Interviewer: What is the target?

Designer: A phosphoesterase, or possibly one domain of it.

Interviewer: Here is the target sequence: MLIGIISDTHDRLEAIAKAVSKLNELKVEMVIHCGDFISPFVVRELGKLNCKLIGVFGNNDGDKYTLTQKFSSVGFQLHDGPHTIEIDGLRVLILHGYRSPEMTVNIAYKLAETGKYDIVAYGHTHKYDKQKIGDTLVLNPGEVCGYLTHMSTMMILDTKRMEVKKITL

And the starting minibinder, of 75 residues: GRQHEFTKEEIEELADEFFKDNKYASFGELYNYMAKKYRDANGGIINDKNYEKFYLAIKALYAEYRARVKAERAQ

Folding the sequences together gives this model.
Amino acid sequence: MLIGIISDTHDRLEAIAKAVSKLNELKVEMVIHCGDFISPFVVRELGKLNCKLIGVFGNNDGDKYTLTQKFSSVGFQLHDGPHTIEIDGLRVLILHGYRSPEMTVNIAYKLAETGKYDIVAYGHTHKYDKQKIGDTLVLNPGEVCGYLTHMSTMMILDTKRMEVKKITL
Amino acid sequence: GRQHEFTKEEIEELADEFFKDNKYASFGELYNYMAKKYRDANGGIINDKNYEKFYLAIKALYAEYRARVKAERAQ
Repeated sequence: MLIGIISDTHDRLEAIAKAVSKLNELKVEMVIHCGDFISPFVVRELGKLNCKLIGVFGNNDGDKYTLTQKFSSVGFQLHDGPHTIEIDGLRVLILHGYRSPEMTVNIAYKLAETGKYDIVAYGHTHKYDKQKIGDTLVLNPGEVCGYLTHMSTMMILDTKRMEVKKITL
Repeated sequence: GRQHEFTKEEIEELADEFFKDNKYASFGELYNYMAKKYRDANGGIINDKNYEKFYLAIKALYAEYRARVKAERAQ
């Protein structure tokens, strides 16, 4: 199963459009969004995905009611993080992050150390990260917006091979 | 009616009050503050066209504000 993983889109509609176009071209079967959308107007571009999206709210997603309403109208789900789902038999934990980048990474890594998840996907830091801790993949797709790192990135996860490809937009 | 259309001047005043205590705020922090003001004024009902105008004005205002703060730091 091919899964797109994106985060920190921060209302950069042009970057979102490029991400959606690439995800559709690659025929991903689901998209995970690790938070910081921000406004409901991102749905204008995210809604062009040919697959479902499941996301968690980030620290800048304060208009949760409107975000939920707009995303629901296109068949997408938004949750308070942390949120656990099962995809292709894999236990996936999705979170955004908490406070500092250093605290966020520490929390993500400690959750992976529990051994309860096959994948821990997180955002907030805007920094691309791929680690294996025990049998758990810890994944941060970086930022779609590119504002902080000057690189717009995302991940493609192949659940059958447990392989992750970095896509630079 | 219950629908309040925010003028450019009203949006600028609200944003200026916000920035007094939040000089380095992100766009998301400004947006969340302003979206709450919009919902409080309109009873939680959002007219998509009116709300889009409001959103675009905030986005433009934030871009100008960031440029001003960046210029101040360069001095």

Where is the site?

Designer: It spans the target's loop residues His10, Asp11, Ile38, Ser39, Asn59, Asn60, Gly62 and Asp63, and its helical residues Pro40, Phe41, Arg44, Tyr65, Thr66 and Lys70. Every structure and outcome here is computed, with no experiment to confirm it. Mutations are in the binder, and each variant is compared with the baseline, the best design so far.

Interviewer: The starting design has no reliable placement, so its Tyr51, in helix 3, has no known partner. Does Y51M compromise predicted binding?

Designer: Yes, it does. The variant is also unplaced, so contacts can't explain why.

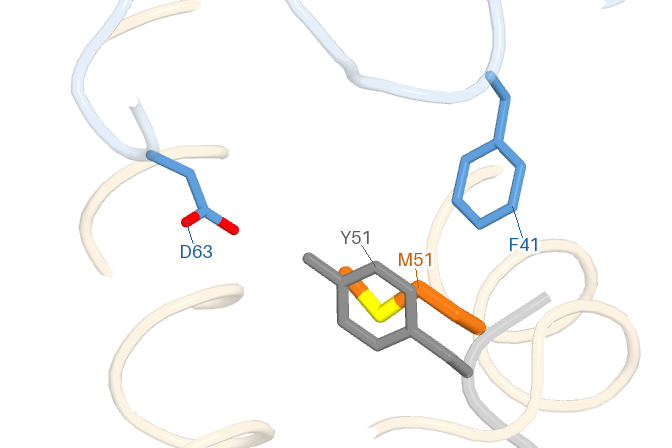
Y51M near target Phe41 and Asp63, with the old side chain gray, the new one orange and target residues blue. The close-ups each come from a single predicted structure, whose polar contacts are dashed; the discussion ignores those that don't recur across predictions.

Interviewer: G28V+R39M+I46N changes two helix 2 residues and a loop residue, none with established contacts. The predicted consequence?

Designer: Decline. The binder still doesn't settle, and no single mutation can be blamed.

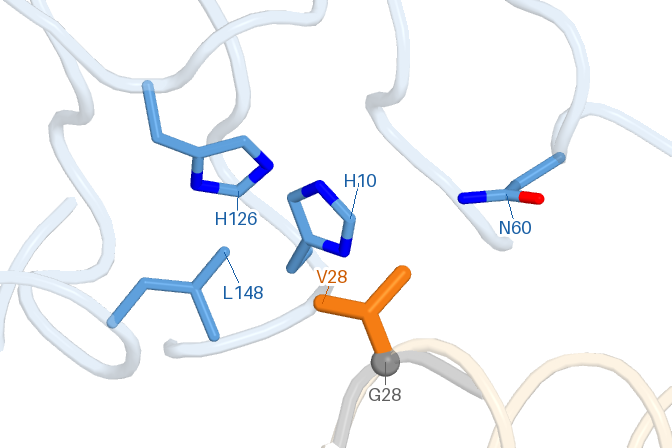
G28V near target His10, Asn60, His126 and Leu148, with the old binder laid onto the new pose.

Interviewer: S26D+Y31W changes a loop serine and a helix 2 tyrosine, again without known partners. Would it be expected to raise or lower binding?

Designer: Raise it, most likely, and this becomes the baseline. The binder now has a defined position, with its Trp31 against target Gly62 and Asp63 and its Asp26 grazing target Asn59. A broad ring may sit well on the backbone that glycine leaves exposed, but either mutation could be responsible.

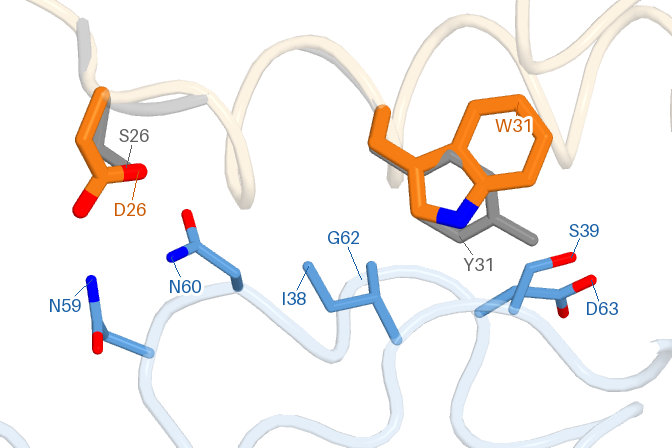
S26D+Y31W near target Ile38, Asn59, Gly62 and Asp63, with the old binder laid onto the new pose.

Interviewer: Binder Tyr51 now rests on target Pro40 and hydrogen-bonds to Asp63. Is predicted binding preserved, improved or reduced following Y51R?

Designer: Greatly reduced, and the placement becomes uncertain. Arginine could in principle pair with aspartate, but it probably can't replace a rigid ring that covers proline while positioning a hydroxyl.

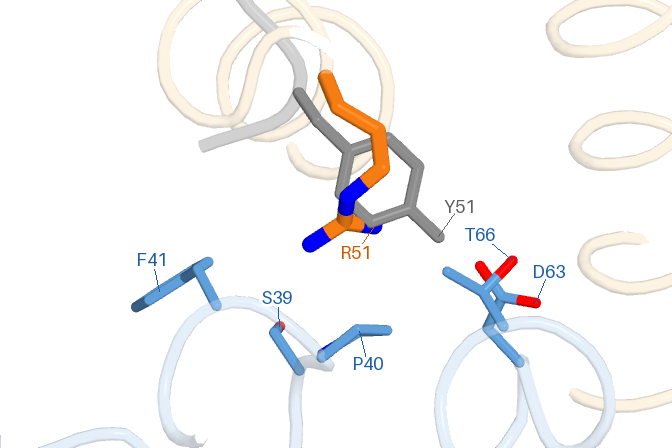
Y51R near target Pro40, Phe41 and Asp63.

Interviewer: Binder Lys59, in helix 3, forms a salt bridge with target Asp11. Evaluate K59F: better, worse or equivalent?

Designer: A much worse binder in the prediction, with no dependable pose. Phenylalanine likely leaves that carboxylate short of a charged partner.

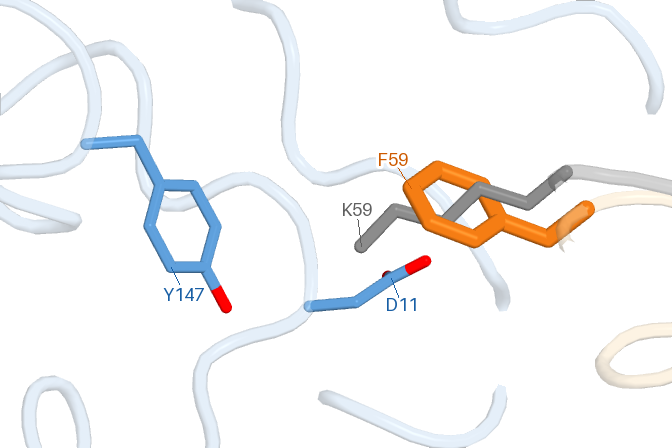
K59F near target Asp11 and Tyr147.

Interviewer: Y51V+E52Q replaces the binder's tyrosine on target Pro40 and Asp63, and its glutamate lying against target Phe41. Does that compromise modelled binding?

Designer: Yes, severely, and the docking is unresolved. Valine lacks tyrosine's reach and hydroxyl, which may be enough, though the lost charge next door could contribute.

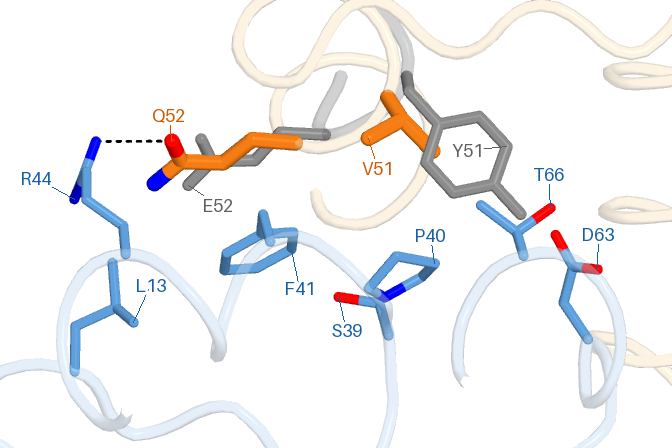
Y51V+E52Q near target Pro40, Phe41, Arg44 and Asp63.

Interviewer: Binder Ala35, in helix 2, sits against target Asp63. A verdict on the predicted effect of A35R?

Designer: Decline, and a steep one. No clear binding mode remains. The charges look complementary, but a spot that suits alanine may have no room for arginine.

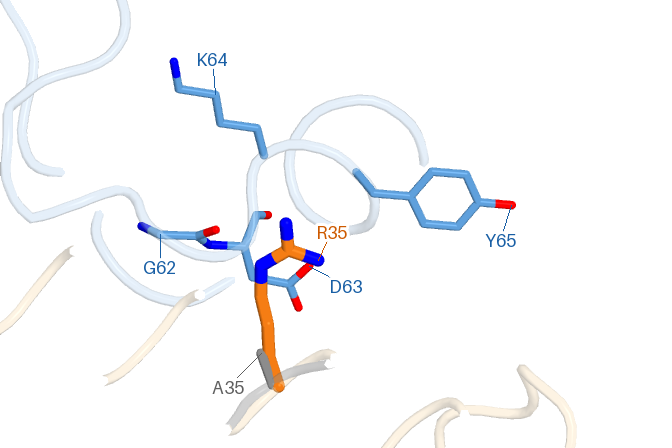
A35R near target Gly62, Asp63 and Tyr65, with the variant laid onto the earlier design's pose.

Interviewer: F27L+K59M changes binder Phe27, which brushes target Ile38 and Asn60 from helix 2, and the lysine paired with target Asp11. Does predicted binding rise or fall?

Designer: It falls sharply, with the pose in doubt. Methionine is long and flexible like lysine but neutral, which again points to the charge. Leucine's share is unknown.

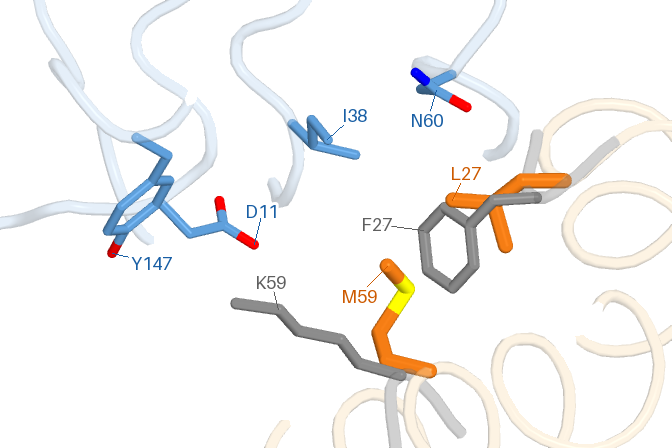
F27L+K59M near target Asp11, Ile38 and Asn60.

Interviewer: Binder Arg39 makes a salt bridge with target Asp63 and leans on Tyr65, while binder Glu52 meets target Phe41. Is predicted binding preserved, improved or reduced by R39N+E52K?

Designer: Reduced, and the variant can't be placed reliably. Asparagine gives up the salt bridge, and lysine brings positive charge near target Arg44. Either might hurt.

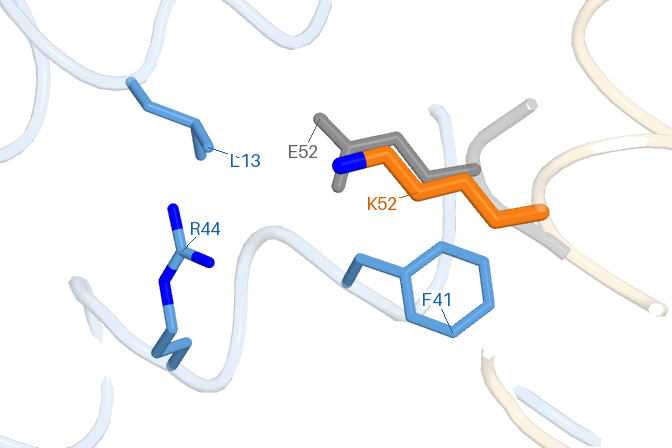
E52K near target Leu13, Phe41 and Arg44.

Interviewer: F27Y+E52D+K59Y alters the binder's light contact with target Ile38 and Asn60, its packing on Phe41 and its salt bridge to Asp11. Better, worse or equivalent?

Designer: Far worse, as modelled, with no settled interface. Losing the positive charge at binder position 59 is a plausible cause, but three changes prevent a firm assignment.

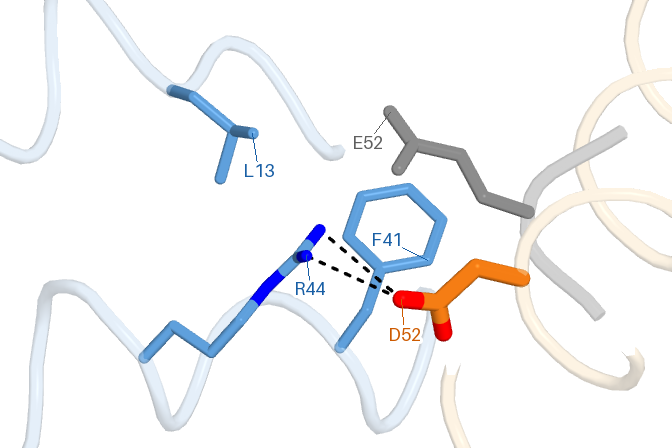
E52D near target Leu13, Phe41 and Arg44.

Interviewer: F27N+Y51Q swaps two binder rings for amides, one ring by target Ile38 and Asn60, the other on Pro40 and Asp63. Does it compromise predicted binding?

Designer: Yes, heavily, and the orientation is unclear. Amides can hydrogen-bond, but presumably offer too little flat, nonpolar surface. The two effects aren't separable.

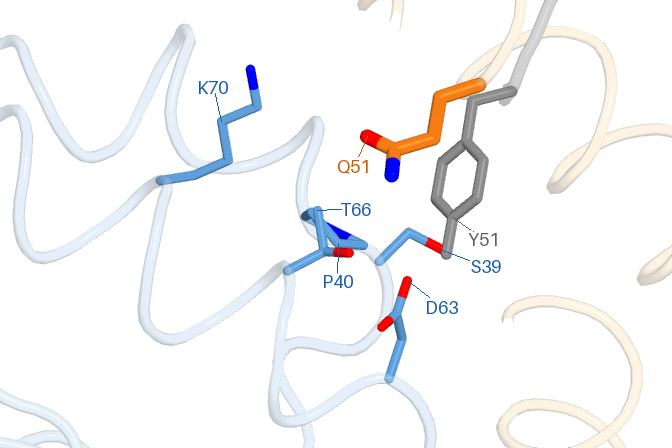
Y51Q near target Pro40, Asp63 and Thr66.

Interviewer: Binder Asp48, in helix 3, forms a salt bridge with target Lys70. What is expected of D48S?

Designer: Decline, a large one, leaving no trustworthy pose. Serine is shorter and neutral, so this charge pair probably helps hold the binder in place.

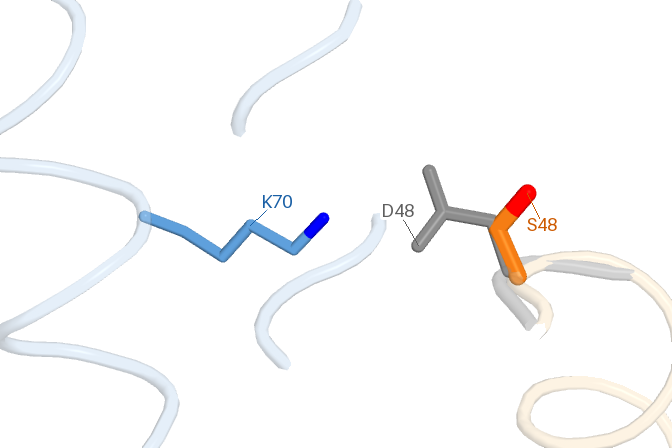
D48S near target Lys70, with the variant laid onto the earlier design's pose.

Interviewer: N32S+A35V+K59R changes binder Asn32, against target Gly62, along with the alanine on Asp63 and the lysine paired with Asp11. Is it predicted to raise or lower binding?

Designer: Raise it, most likely, and all three are carried forward. Binder Ser32 hydrogen-bonds to the target's Gly62 backbone, and Val35 stays against target Asp63. Binder Arg59 keeps the salt bridge and adds a hydrogen bond to the target's His10 backbone, plausibly because arginine has more donors. Elsewhere, binder Asp26 and Arg39 gain hydrogen bonds to target Asn59 and Thr66, respectively. The credit belongs to the set.

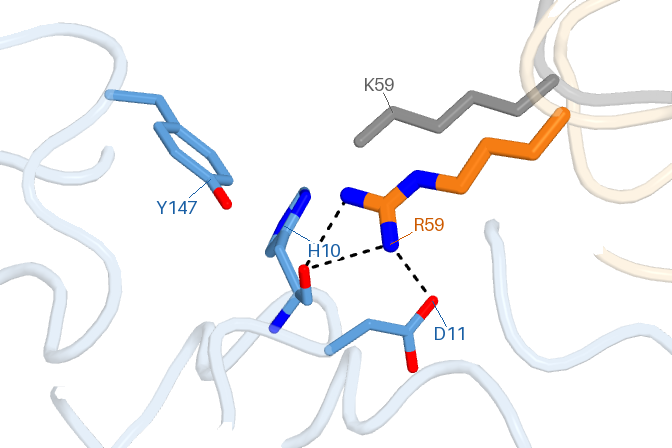
K59R near target His10, Asp11 and Tyr147.

Interviewer: Binder Phe27 now packs against target Ile38 and Asn60, and binder Glu52 both touches target Phe41 and pairs with Arg44. Is predicted binding preserved, improved or reduced with F27L+E52D?

Designer: Much reduced, and the fit is no longer well defined. Aspartate keeps the charge but may fall short of both partners, while leucine offers less surface. Either could account for it.

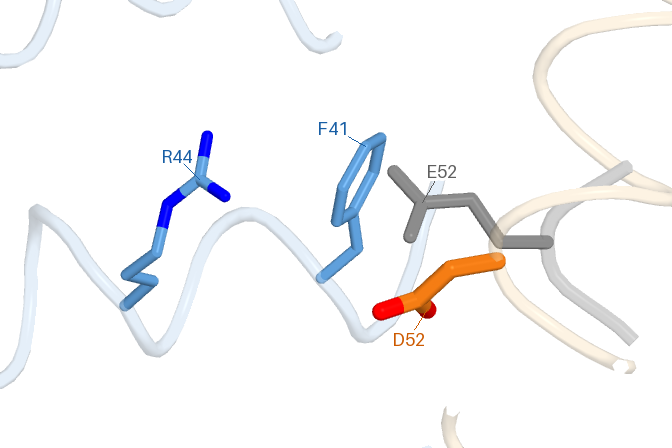
E52D near target Phe41 and Arg44.

Interviewer: S32N returns asparagine to where the binder's serine hydrogen-bonds to the target's Gly62 backbone. Better, worse or equivalent?

Designer: Predicted to be far worse. Asn32 only skims that glycine. Binder Asp26 also loses its hydrogen bond to target Asn59, and binder Tyr55 its contact with target Ile38. This isolates serine's value in this baseline, perhaps because a small side chain lets helix 2 sit closer.

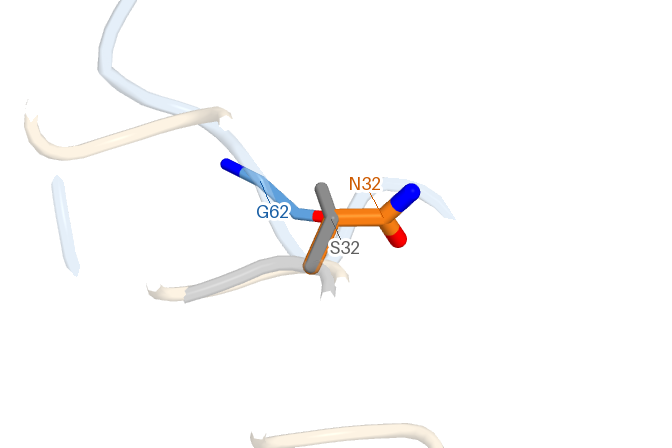
S32N beside target Gly62.

Interviewer: W31Y restores the binder's original tyrosine where tryptophan covers target Gly62 and Asp63. Does it compromise predicted binding?

Designer: No, it's an improvement, and the new baseline. Tyr31 keeps both contacts and adds target Ile38, which binder Phe27 and Tyr55 no longer touch. Binder Ser32 trades its hydrogen bond for packing against target Gly62. The slimmer ring may fit better in these surroundings, though the mixed contact changes don't fully explain the gain.

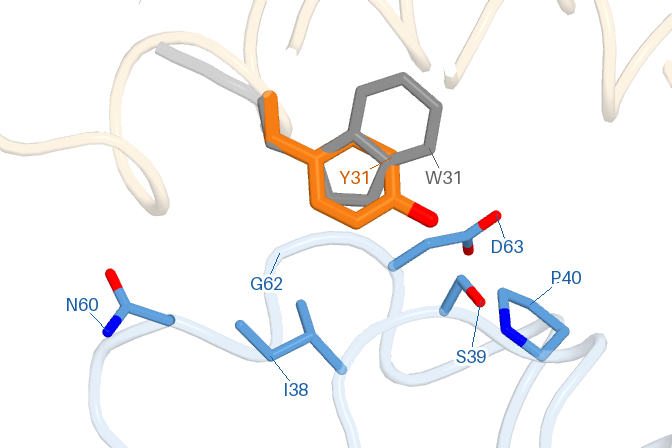
W31Y near target Ile38, Gly62 and Asp63.

Interviewer: N22H+S32N+L61F changes the binder's serine on target Gly62, plus a loop asparagine and a helix 3 leucine that make no lasting target contact. A verdict on the prediction?

Designer: Decline, by a wide margin. Binder Asn32 still lies against target Gly62, and His22 and Phe61 find no stable partner, so contacts don't explain it. Asparagine is a suspect, given its earlier cost alone.

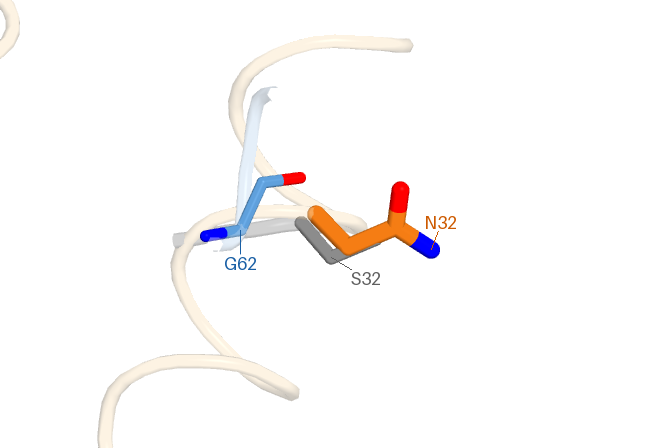
S32N beside target Gly62.

Interviewer: Binder Tyr51 lies on target Pro40 and Phe41 and hydrogen-bonds to Asp63. Would Y51W be expected to raise or lower binding?

Designer: Lower it greatly, most likely, with the placement lost. Being aromatic seems insufficient: tryptophan is bulkier and can't put a donor where tyrosine's hydroxyl sits.

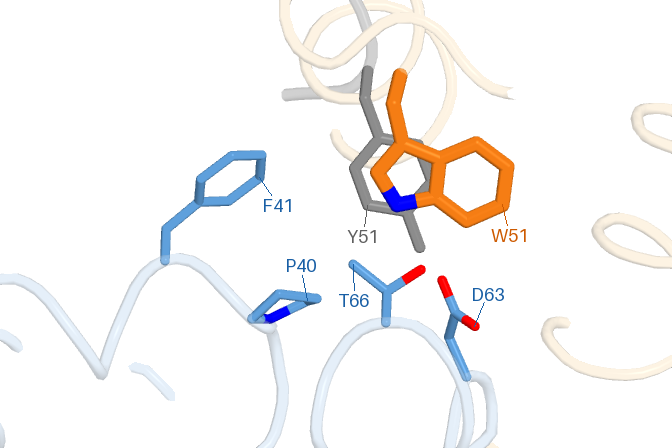
Y51W near target Pro40, Phe41, Asp63 and Thr66.

Interviewer: Which design is best overall?

Designer: The one carrying S26D+N32S+A35V+K59R, with binder position 31 back to tyrosine. It is predicted to bind far better than the start, through a confidently modelled interface.

Its sequence is: GRQHEFTKEEIEELADEFFKDNKYADFGELYSYMVKKYRDANGGIINDKNYEKFYLAIRALYAEYRARVKAERAQ

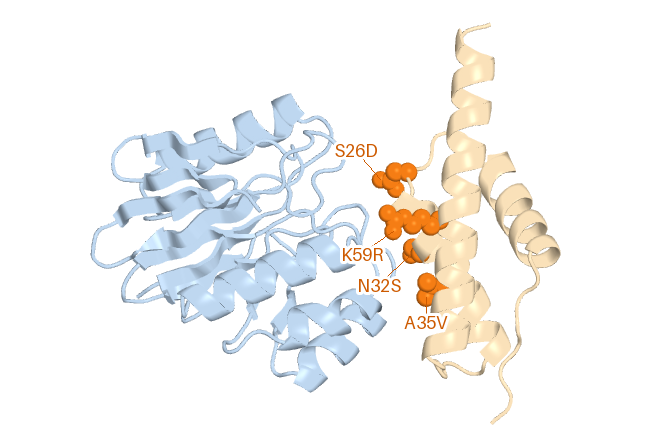
The final complex, with the target pale blue, the binder pale orange and side chains that differ from the start as orange spheres.

Interviewer: So what does this target want from a binder?

Designer: The predictions favor two helices with closely fitted side chains and complementary charges. On binder helix 2, Tyr31 covers target Ile38, Gly62 and Asp63, while compact Ser32 and Val35 sit against Gly62 and Asp63, respectively. Binder Arg39 pairs with target Asp63, rests on Tyr65 and hydrogen-bonds to Thr66.

On binder helix 3, they favor an acid at 48 for target Lys70, tyrosine at 51 for target Pro40, Phe41 and Asp63, and a positive residue at 59, here arginine, for target Asp11. Binder Glu52 meets target Phe41 and Arg44, and binder Tyr55 hydrogen-bonds to target Asp11 and touches Ser39. The case for binder Arg39, Glu52 and Phe27 is less direct, since none is changed alone, and Tyr55 is never varied.

The predictions argue against removing the binder's charges at 48 or 59, replacing its Tyr51 even with tryptophan, or crowding the target's Gly62 and Asp63 with asparagine at binder position 32 or arginine at 35.